Side-chain replacements in a minibinder against a bacterial transcriptional repressor

The target was a transcriptional repressor from an Actinomycetota bacterium.

Target sequence: MTNQRKNTTKRPAEPRRTRQRQSVMDVLKTHNDFASAQRIHALLSTHGHDVGLATVYRTLSQLLAVGEVDTIVSDAGEFLYRRCSSAHHHHLVCRRCGTTVEVQDHQVEQWAEAVAHAHGFADVQHKVEVIGICGACNA

Starting binder sequence: QIRIILSNLLELFLESDDPEERRFLRMMIERAFMIFADRFFERNPDGEAEFSPDDQRFFDRIFSALNRR

Backbone model:
């Protein structure tokens, strides 16, 4: 049995960080609610990914910087994370548990356009987050 | 150094009876770690670096203690 001093020739197509990044994104795509880094780490383990908690924090920081995830701070001071949607829509978010409900309201869109037009703005984009406490946390 | 910063913040968190102070300290601990981790791995461009086993255990202890309170 030969001890293998592995060649260190890099493979530029699939760095470890790319695989770790994809694993975190895959978990976030299957979970609609805002979740803590600890919860994301646990979900990764359940899906068979061997990723450390520190790596989860690093990956989330990178995803935040490039706009692929959103974050909020819970009432307990914990950062919670969620995949950014590519679709333009609004969210109702529980600031205690991160439960997220997607909502659509044409009146909000009409209001935003009317206000922007009255001030001479064009090509208007908007995002509305309604933050509160869900029924389960309020019980 | 990051270990000293996190240890001091955790001690303050564990000694605090004020929910708003605990909220703030938790935010500081998590943010400080994220900044440190991002910079640590940025300085290791091949992506193969890992925290030492001692540092890994230390960070795990910090976050476990935060989750218990």
């Amino acid at each position: 049995m030969t001890n293998q001093r592995k060649n260190t020739t890099k493979r530029p197509a699939e760095p470890r960080r790319t695989r770790q990044r994809q694993s975190v994104m895959d978990v976030l795509k299957t979970h609609n609610d805002f979740a803590s880094a600890q919860r994301i780490h646990a979900l990764l383990s359940t899906h068979g990914h061997d990723v450390g908690l520190a790596t989860v924090y690093r990956t989330l920081s990178q995803l935040l910087a490039v706009g692929e995830v959103d974050t909020i701070v819970s009432d307990a001071g914990e950062f919670l994370y969620r995949r950014c949607s590519s679709a333009h829509h609004h969210h109702l978010v529980c600031r205690r548990c991160g439960t997220t409900v997607e909502v659509q309201d044409h009146q909000v869109e009409q209001w935003a356009e009317a206000v922007a037009h009255a001030h001479g703005f064009a090509d208007v984009q908007h995002k509305v987050e309604v933050i509160g406490i869900c029924g389960a946390c309020n019980a | 150094q990051i270990r000293i910063i996190l240890s001091n913040l955790l001690e303050l968190f564990l000694e605090s009876d004020d929910p708003e102070e605990r909220r703030f300290l938790r935010m500081m601990i998590e943010r400080a770690f994220m900044i440190f981790a991002d910079r640590f791995f940025e300085r290791n461009p091949d992506g193969e670096a890992e925290f030492s086993p001692d540092d890994q255990r230390f960070f795990d202890r910090i976050f476990s203690a935060l989750n218990r309170r």

All structures and binding outcomes described here were predicted by computation, and none was measured.

The M27A mutant was inferior by the score to the starting design, which remained the baseline. Met27, in the binder's second helix, had rested against target Val73 and Gly77. With alanine there, no reliable binding pose emerged, suggesting that a long nonpolar side chain was needed to reach this strand surface.

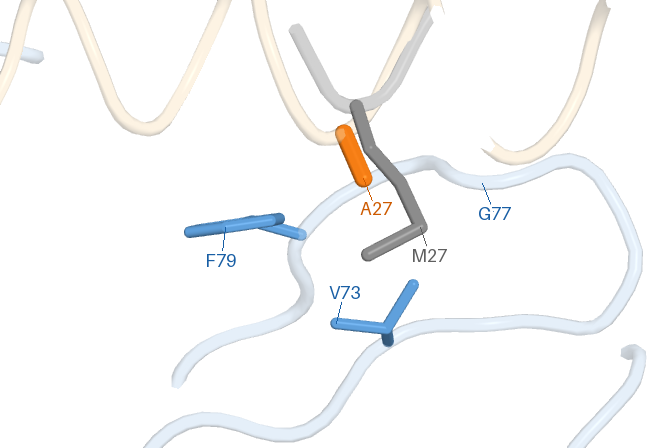
M27A near target Val73, Gly77 and Phe79, with the old side chain gray, the new one orange and target residues blue. These views use one predicted model apiece and draw its polar contacts as dashes; some don't hold up in repeat predictions, and the text doesn't count them.

P53E left the score essentially unchanged and was not kept. Neither proline nor glutamate at this position in the binder's third helix made lasting contact with the target, so the added charge had no evident partner.

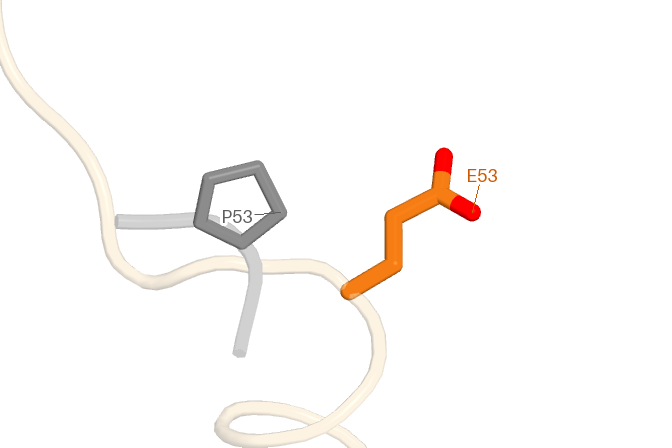
P53E, with no target residue near enough to draw.

F51M was predicted to stabilize the complex and became the baseline. Methionine in this binder loop lay against target Ala54, as phenylalanine had. Elsewhere, binder Met27 gained contact with target Phe79, binder Phe33 with target Leu53, and binder Ala37 with target Ala54. The slimmer, more flexible side chain may have let the second helix settle closer.

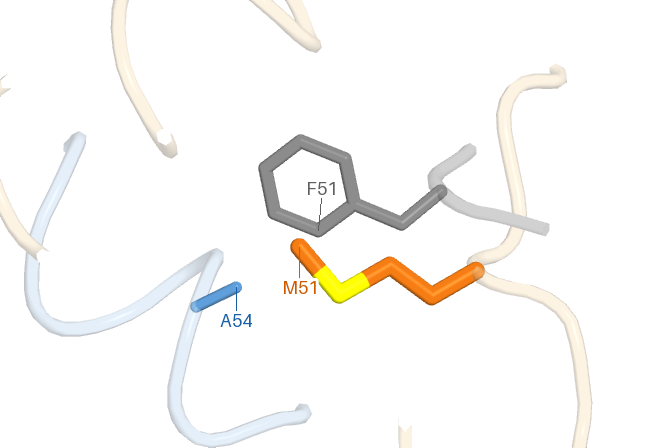
F51M beside target Ala54.

The A37R/F41L mutant was far inferior by the score and was dropped. In the binder's second helix, Ala37 had sat against target Ala54, while Phe41 covered target Ala54, Thr55 and Arg58 and hydrogen-bonded through its backbone to target Arg17. The mutant had no dependable pose. Arginine may have crowded a tight spot near the positive Arg58, or leucine may have covered too little surface.

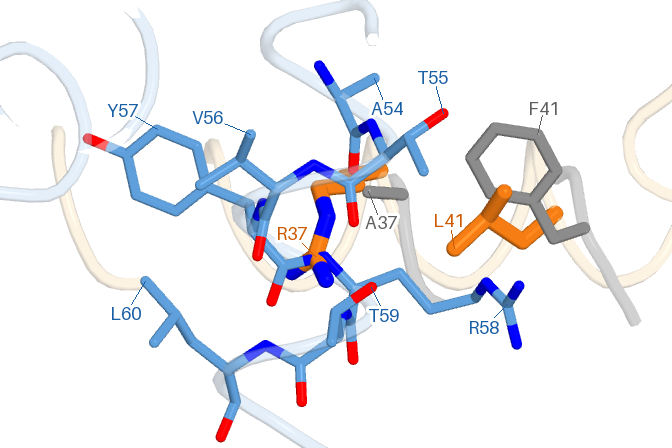
A37R/F41L laid onto the earlier pose, by target Ala54, Thr55 and Arg58.

A37Q/F41L was predicted to destabilize the complex greatly and was discarded. Again no reliable pose replaced the packing around target Ala54. Glutamine is neutral, so positive charge alone could not account for both results. Extra bulk at binder position 37 and loss of the Phe41 ring both remained possible causes.

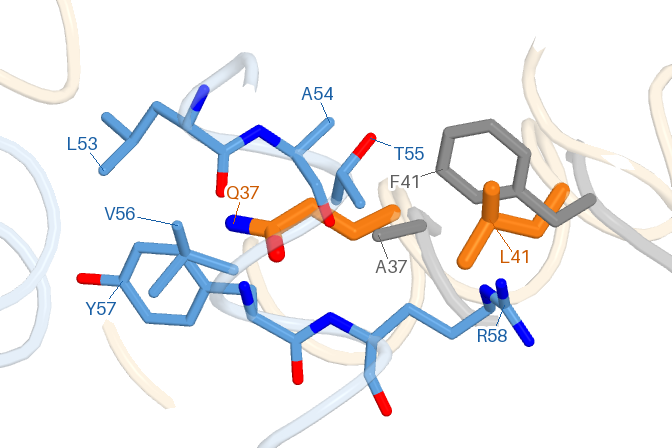
A37Q/F41L laid onto the earlier pose, near target Ala54, Tyr57 and Arg58.

F33E/A49E proved far inferior by the score, and the baseline stood. Phe33, in the binder's second helix, had nestled against target Leu53, Ala54 and Tyr57. Glutamate offered only a hydrogen bond to Tyr57, and binder Phe63 also lost contact with that ring. Binder loop position 49 had no steady partner before or after, so putting a charge on a nonpolar patch was the likelier cause.

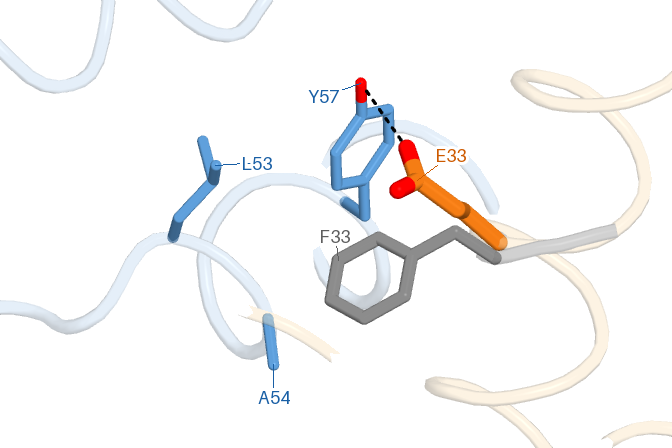
F33E beside target Leu53, Ala54 and Tyr57.

For A49Q/N67L, the prediction was a large destabilization of the complex, and it was not retained. Asn67, in the binder's third helix, had hydrogen-bonded to target Gln38, which leucine merely grazed with its nonpolar side chain. Binder Gln49 found no steady partner, but its loop neighbor Glu50 lost a salt bridge to target Arg16. Either lost polar interaction could have mattered.

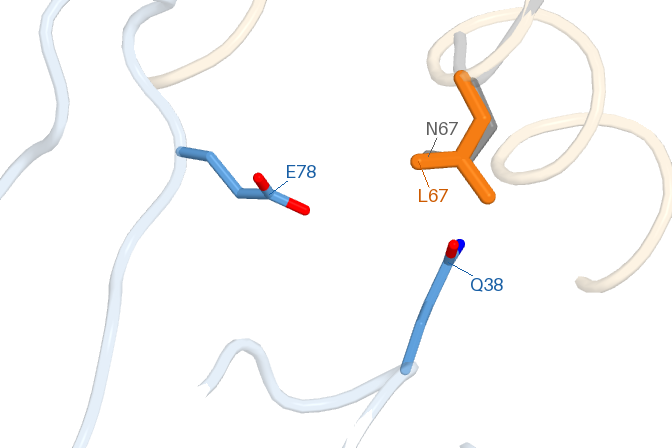
N67L near target Gln38 and Glu78.

A49V scored about level with the baseline and was set aside. Like alanine, valine in this binder loop did not engage the target. Binder Glu30 lost a hydrogen bond to the backbone of target Phe79, apparently at little cost.

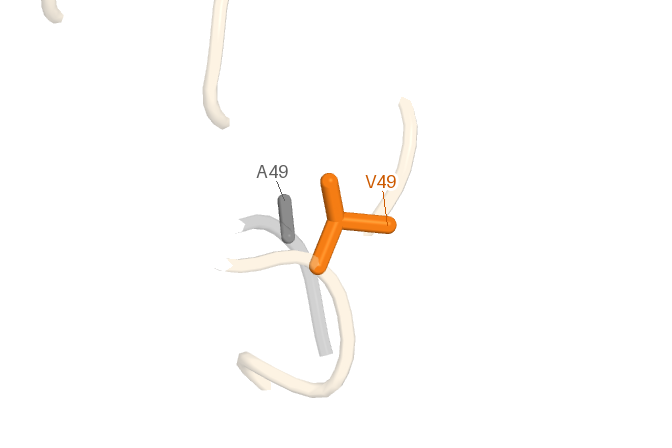
A49V, with no target residue within drawing range.

The R26L/G47F mutant was predicted to destabilize the complex severely and was rejected. Arg26, in the binder's second helix, had hydrogen-bonded to the backbone of target Ala76 and lain along target Gly77 and Glu78. Binder loop residue Gly47 had made a backbone hydrogen bond to target Arg16. Neither replacement kept steady contact, and the pose shifted. Removing polar anchors at opposite ends of the interface probably outweighed new hydrogen bonds to target Tyr81 and Gln62.

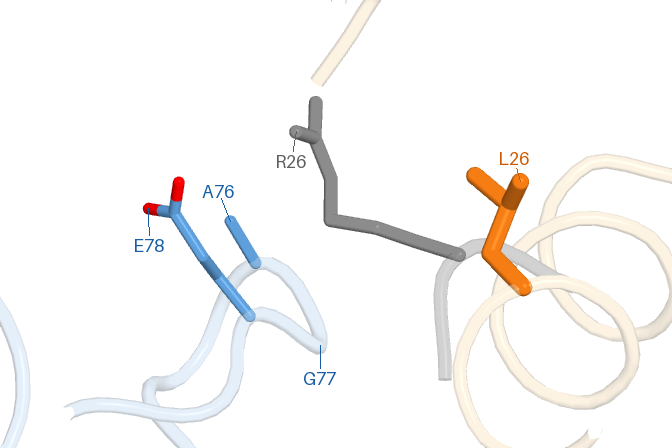
R26L beside target Ala76, Gly77 and Glu78.

N44T was inferior by the score and was not carried forward. The backbone of binder loop residue Asn44 had hydrogen-bonded to target Arg17, whereas threonine made no lasting contact. The binder moved, gaining a salt bridge from its Asp38 to target Arg58 but pulling its Phe33 off target Leu53 and Ala54. Threonine branches close to the backbone and may have disfavored the loop shape that asparagine allowed.

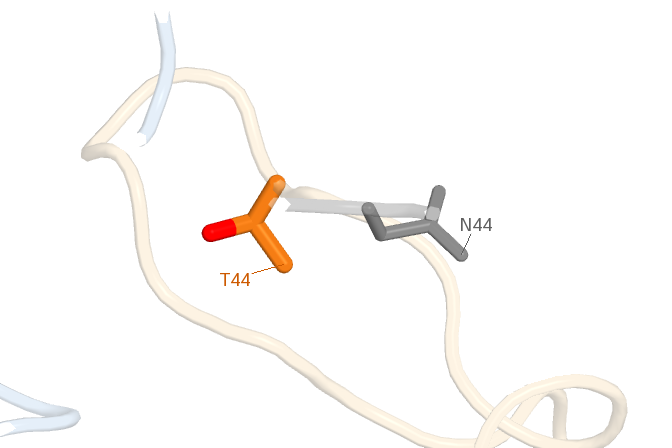
N44T, with the old binder laid onto the new pose and no target residue close enough to show.

With E30Y, the complex was predicted to be strongly destabilized, so the baseline stayed. Glu30, in the binder's second helix, had hydrogen-bonded to target Tyr57 and the backbone of target Phe79, while packing against target Glu78 and Phe79. Tyrosine removed a like-charge pairing with Glu78, yet no trustworthy pose resulted. Glutamate's fit and hydrogen bonding seemed to outweigh that repulsion.

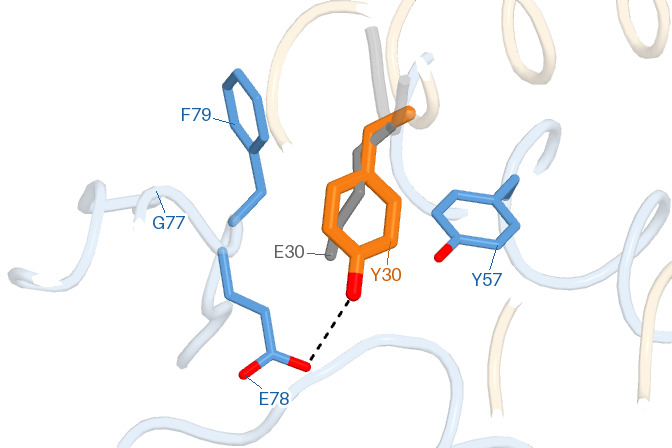
E30Y among target Tyr57, Glu78 and Phe79.

Q56N was superior by the score and became the new baseline. Gln56, in the binder's third helix, had no steady target contact, and the shorter asparagine only brushed target Gly52. Binder Glu30 lost its hydrogen bond to the backbone of target Phe79. These contacts did not explain the gain.

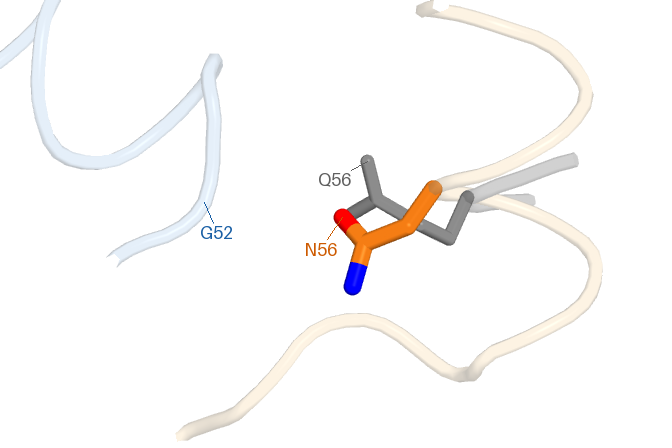
Q56N near target Gly52.

E48D made no appreciable difference to the score and was not adopted. Glutamate in this binder loop had only skimmed target Arg16, so little was lost when the shorter aspartate made no lasting contact.

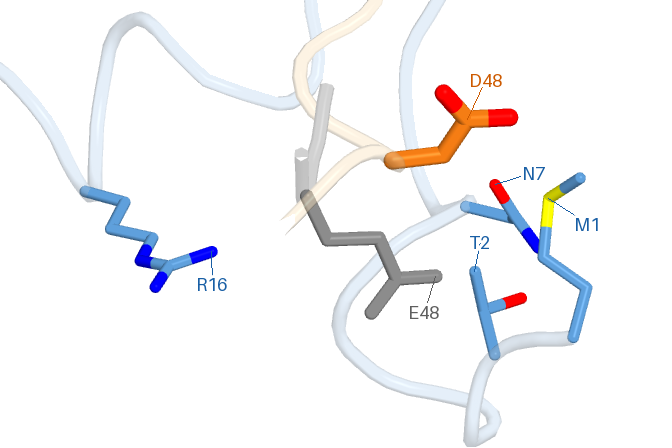
E48D with target Met1, Thr2, Asn7 and Arg16.

R31L/F41S was predicted to destabilize the complex and was dropped. In the binder's second helix, Arg31 had leaned on target Phe79, a contact leucine did not keep. Serine hydrogen-bonded to target Gln62 but gave up the packing of binder Phe41 on target Ala54, Thr55 and Arg58. Binder Phe33 and Ala37 also lost contact with target Leu53 and Ala54, respectively. Lost packing probably dominated, although neither replacement was tested alone.

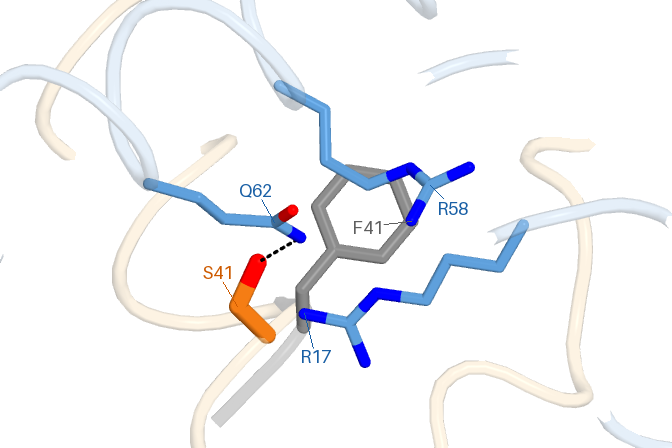
F41S with target Arg17, Arg58 and Gln62, the old binder laid onto the new pose.

The E30T/D46I mutant was far inferior by the score and was discarded. Binder Thr30 lay against target Tyr57 and Phe79 but lacked glutamate's hydrogen bond to Tyr57. In the binder loop, Ile46 traded a faint contact with target Arg17 for one with target Pro15. The second helix also lost packing on target Leu53, Ala54 and Leu60. The missing hydrogen bond may have contributed, as may the loss of an acidic residue near the target's arginines.

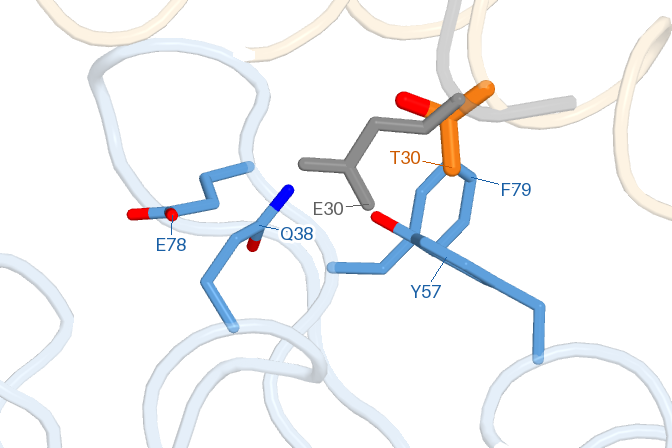
E30T near target Tyr57, Glu78 and Phe79.

F40N was predicted to destabilize the complex, leaving the baseline in place. Neither residue at this position in the binder's second helix touched the target steadily. However, binder Phe33 left target Leu53 and Ala54, and binder Arg26 exchanged its hydrogen bond to the target Ala76 backbone for a salt bridge with target Glu78. Phe40 may have supported the binder's own fold and so positioned the helix indirectly.

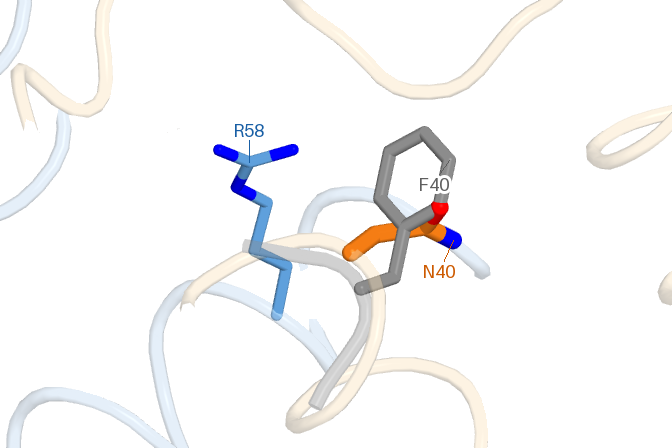
F40N near target Arg58, with the old binder laid onto the new pose.

E30R was far inferior by the score and was not kept. Arginine at this second-helix position might have paired with target Glu78, but no reliable pose was found in place of binder Glu30's contacts with target Tyr57 and Phe79. Taken with the tyrosine and threonine mutants, this suggested that the site needed glutamate's particular shape and hydrogen-bond acceptor more than relief from like charge.

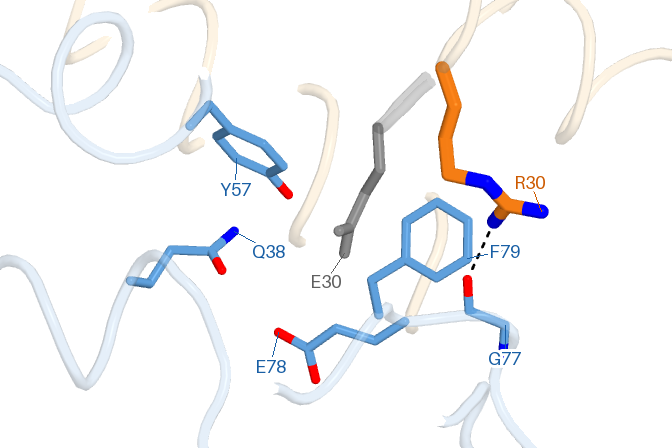
E30R among target Tyr57, Glu78 and Phe79.

G47D/E50D was predicted to stabilize the complex and took over as the baseline. In the binder loop, Gly47 had by then only grazed target Arg16. Asp47 packed against target Pro15 and Arg16 and hydrogen-bonded to the backbone of target Arg16 and Arg17, while binder Asp50 preserved the salt bridge to Arg16. Binder Glu30 also gained packing on target Tyr57. Aspartate's short carboxylate suits backbone NH groups in a positive region, making Asp47 the likelier contributor, though it was not tested alone.

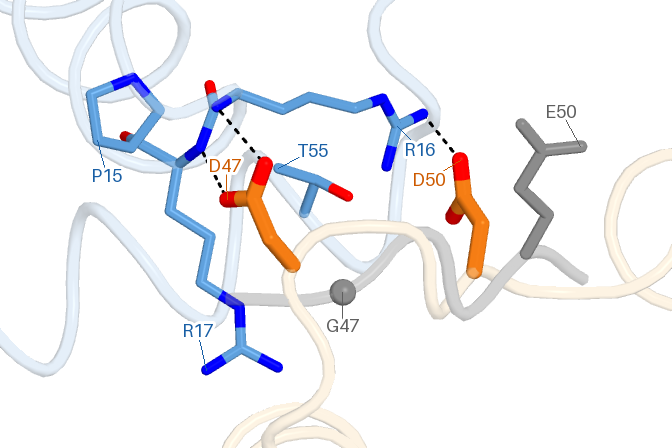
G47D/E50D beside target Pro15, Arg16 and Arg17.

E48D/D60E was about equal to the baseline by the score and was not retained. Binder loop position 48 still only skimmed target Arg16. In the binder's third helix, Asp60 had lightly touched target His41 and Leu53, and the longer glutamate packed against His41 without predicted benefit.

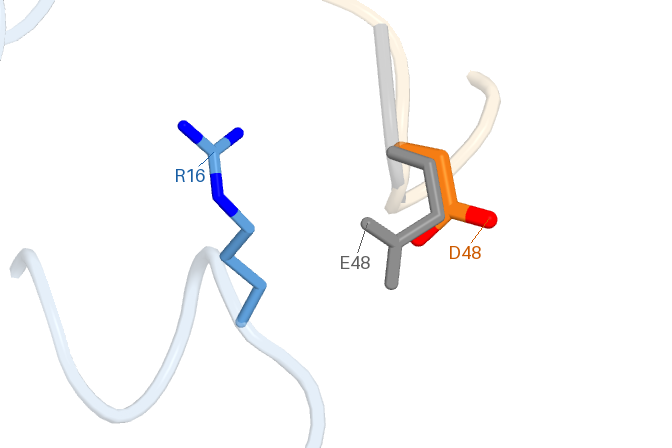
E48D beside target Arg16.

The best design overall combined F51M, Q56N and G47D/E50D. It was far superior to the starting design by the score, and its interface was predicted with confidence.

Final binder sequence: QIRIILSNLLELFLESDDPEERRFLRMMIERAFMIFADRFFERNPDDEADMSPDDNRFFDRIFSALNRR

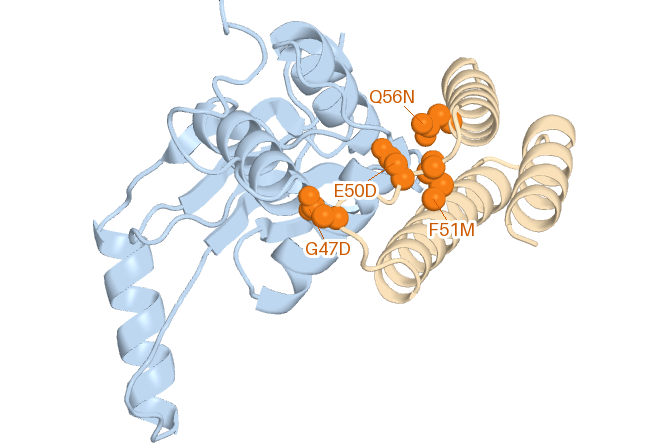
The whole final complex, with the target pale blue, the binder pale orange and side chains that differ from the start as orange spheres.

The predictions favored an interface carried by the binder's second helix. Long nonpolar Met27 covered target Val73, Gly77 and Phe79, and aromatic Phe33 covered target Leu53, Ala54 and Tyr57. Small Ala37 and aromatic Phe41 fitted against target Ala54 and Arg58, though both were changed only in double mutants. Glutamate was preferred at binder position 30, where it hydrogen-bonded to target Tyr57. Binder Arg23, Met34 and Phe63 also made contacts but were never varied.

At the edges, the predictions favored polar anchors: binder Arg26 against the backbone of target Ala76, and a binder loop presenting Asn44, Asp47 and Asp50 to target Arg16 and Arg17. They also preferred methionine at binder position 51 and, for unclear reasons, asparagine at 56. They argued against shrinking the main nonpolar side chains or making them polar, swapping polar anchors for hydrophobic residues, replacing Glu30 merely to relieve its charge, and treating a residue such as binder Phe40 as expendable because it did not touch the target.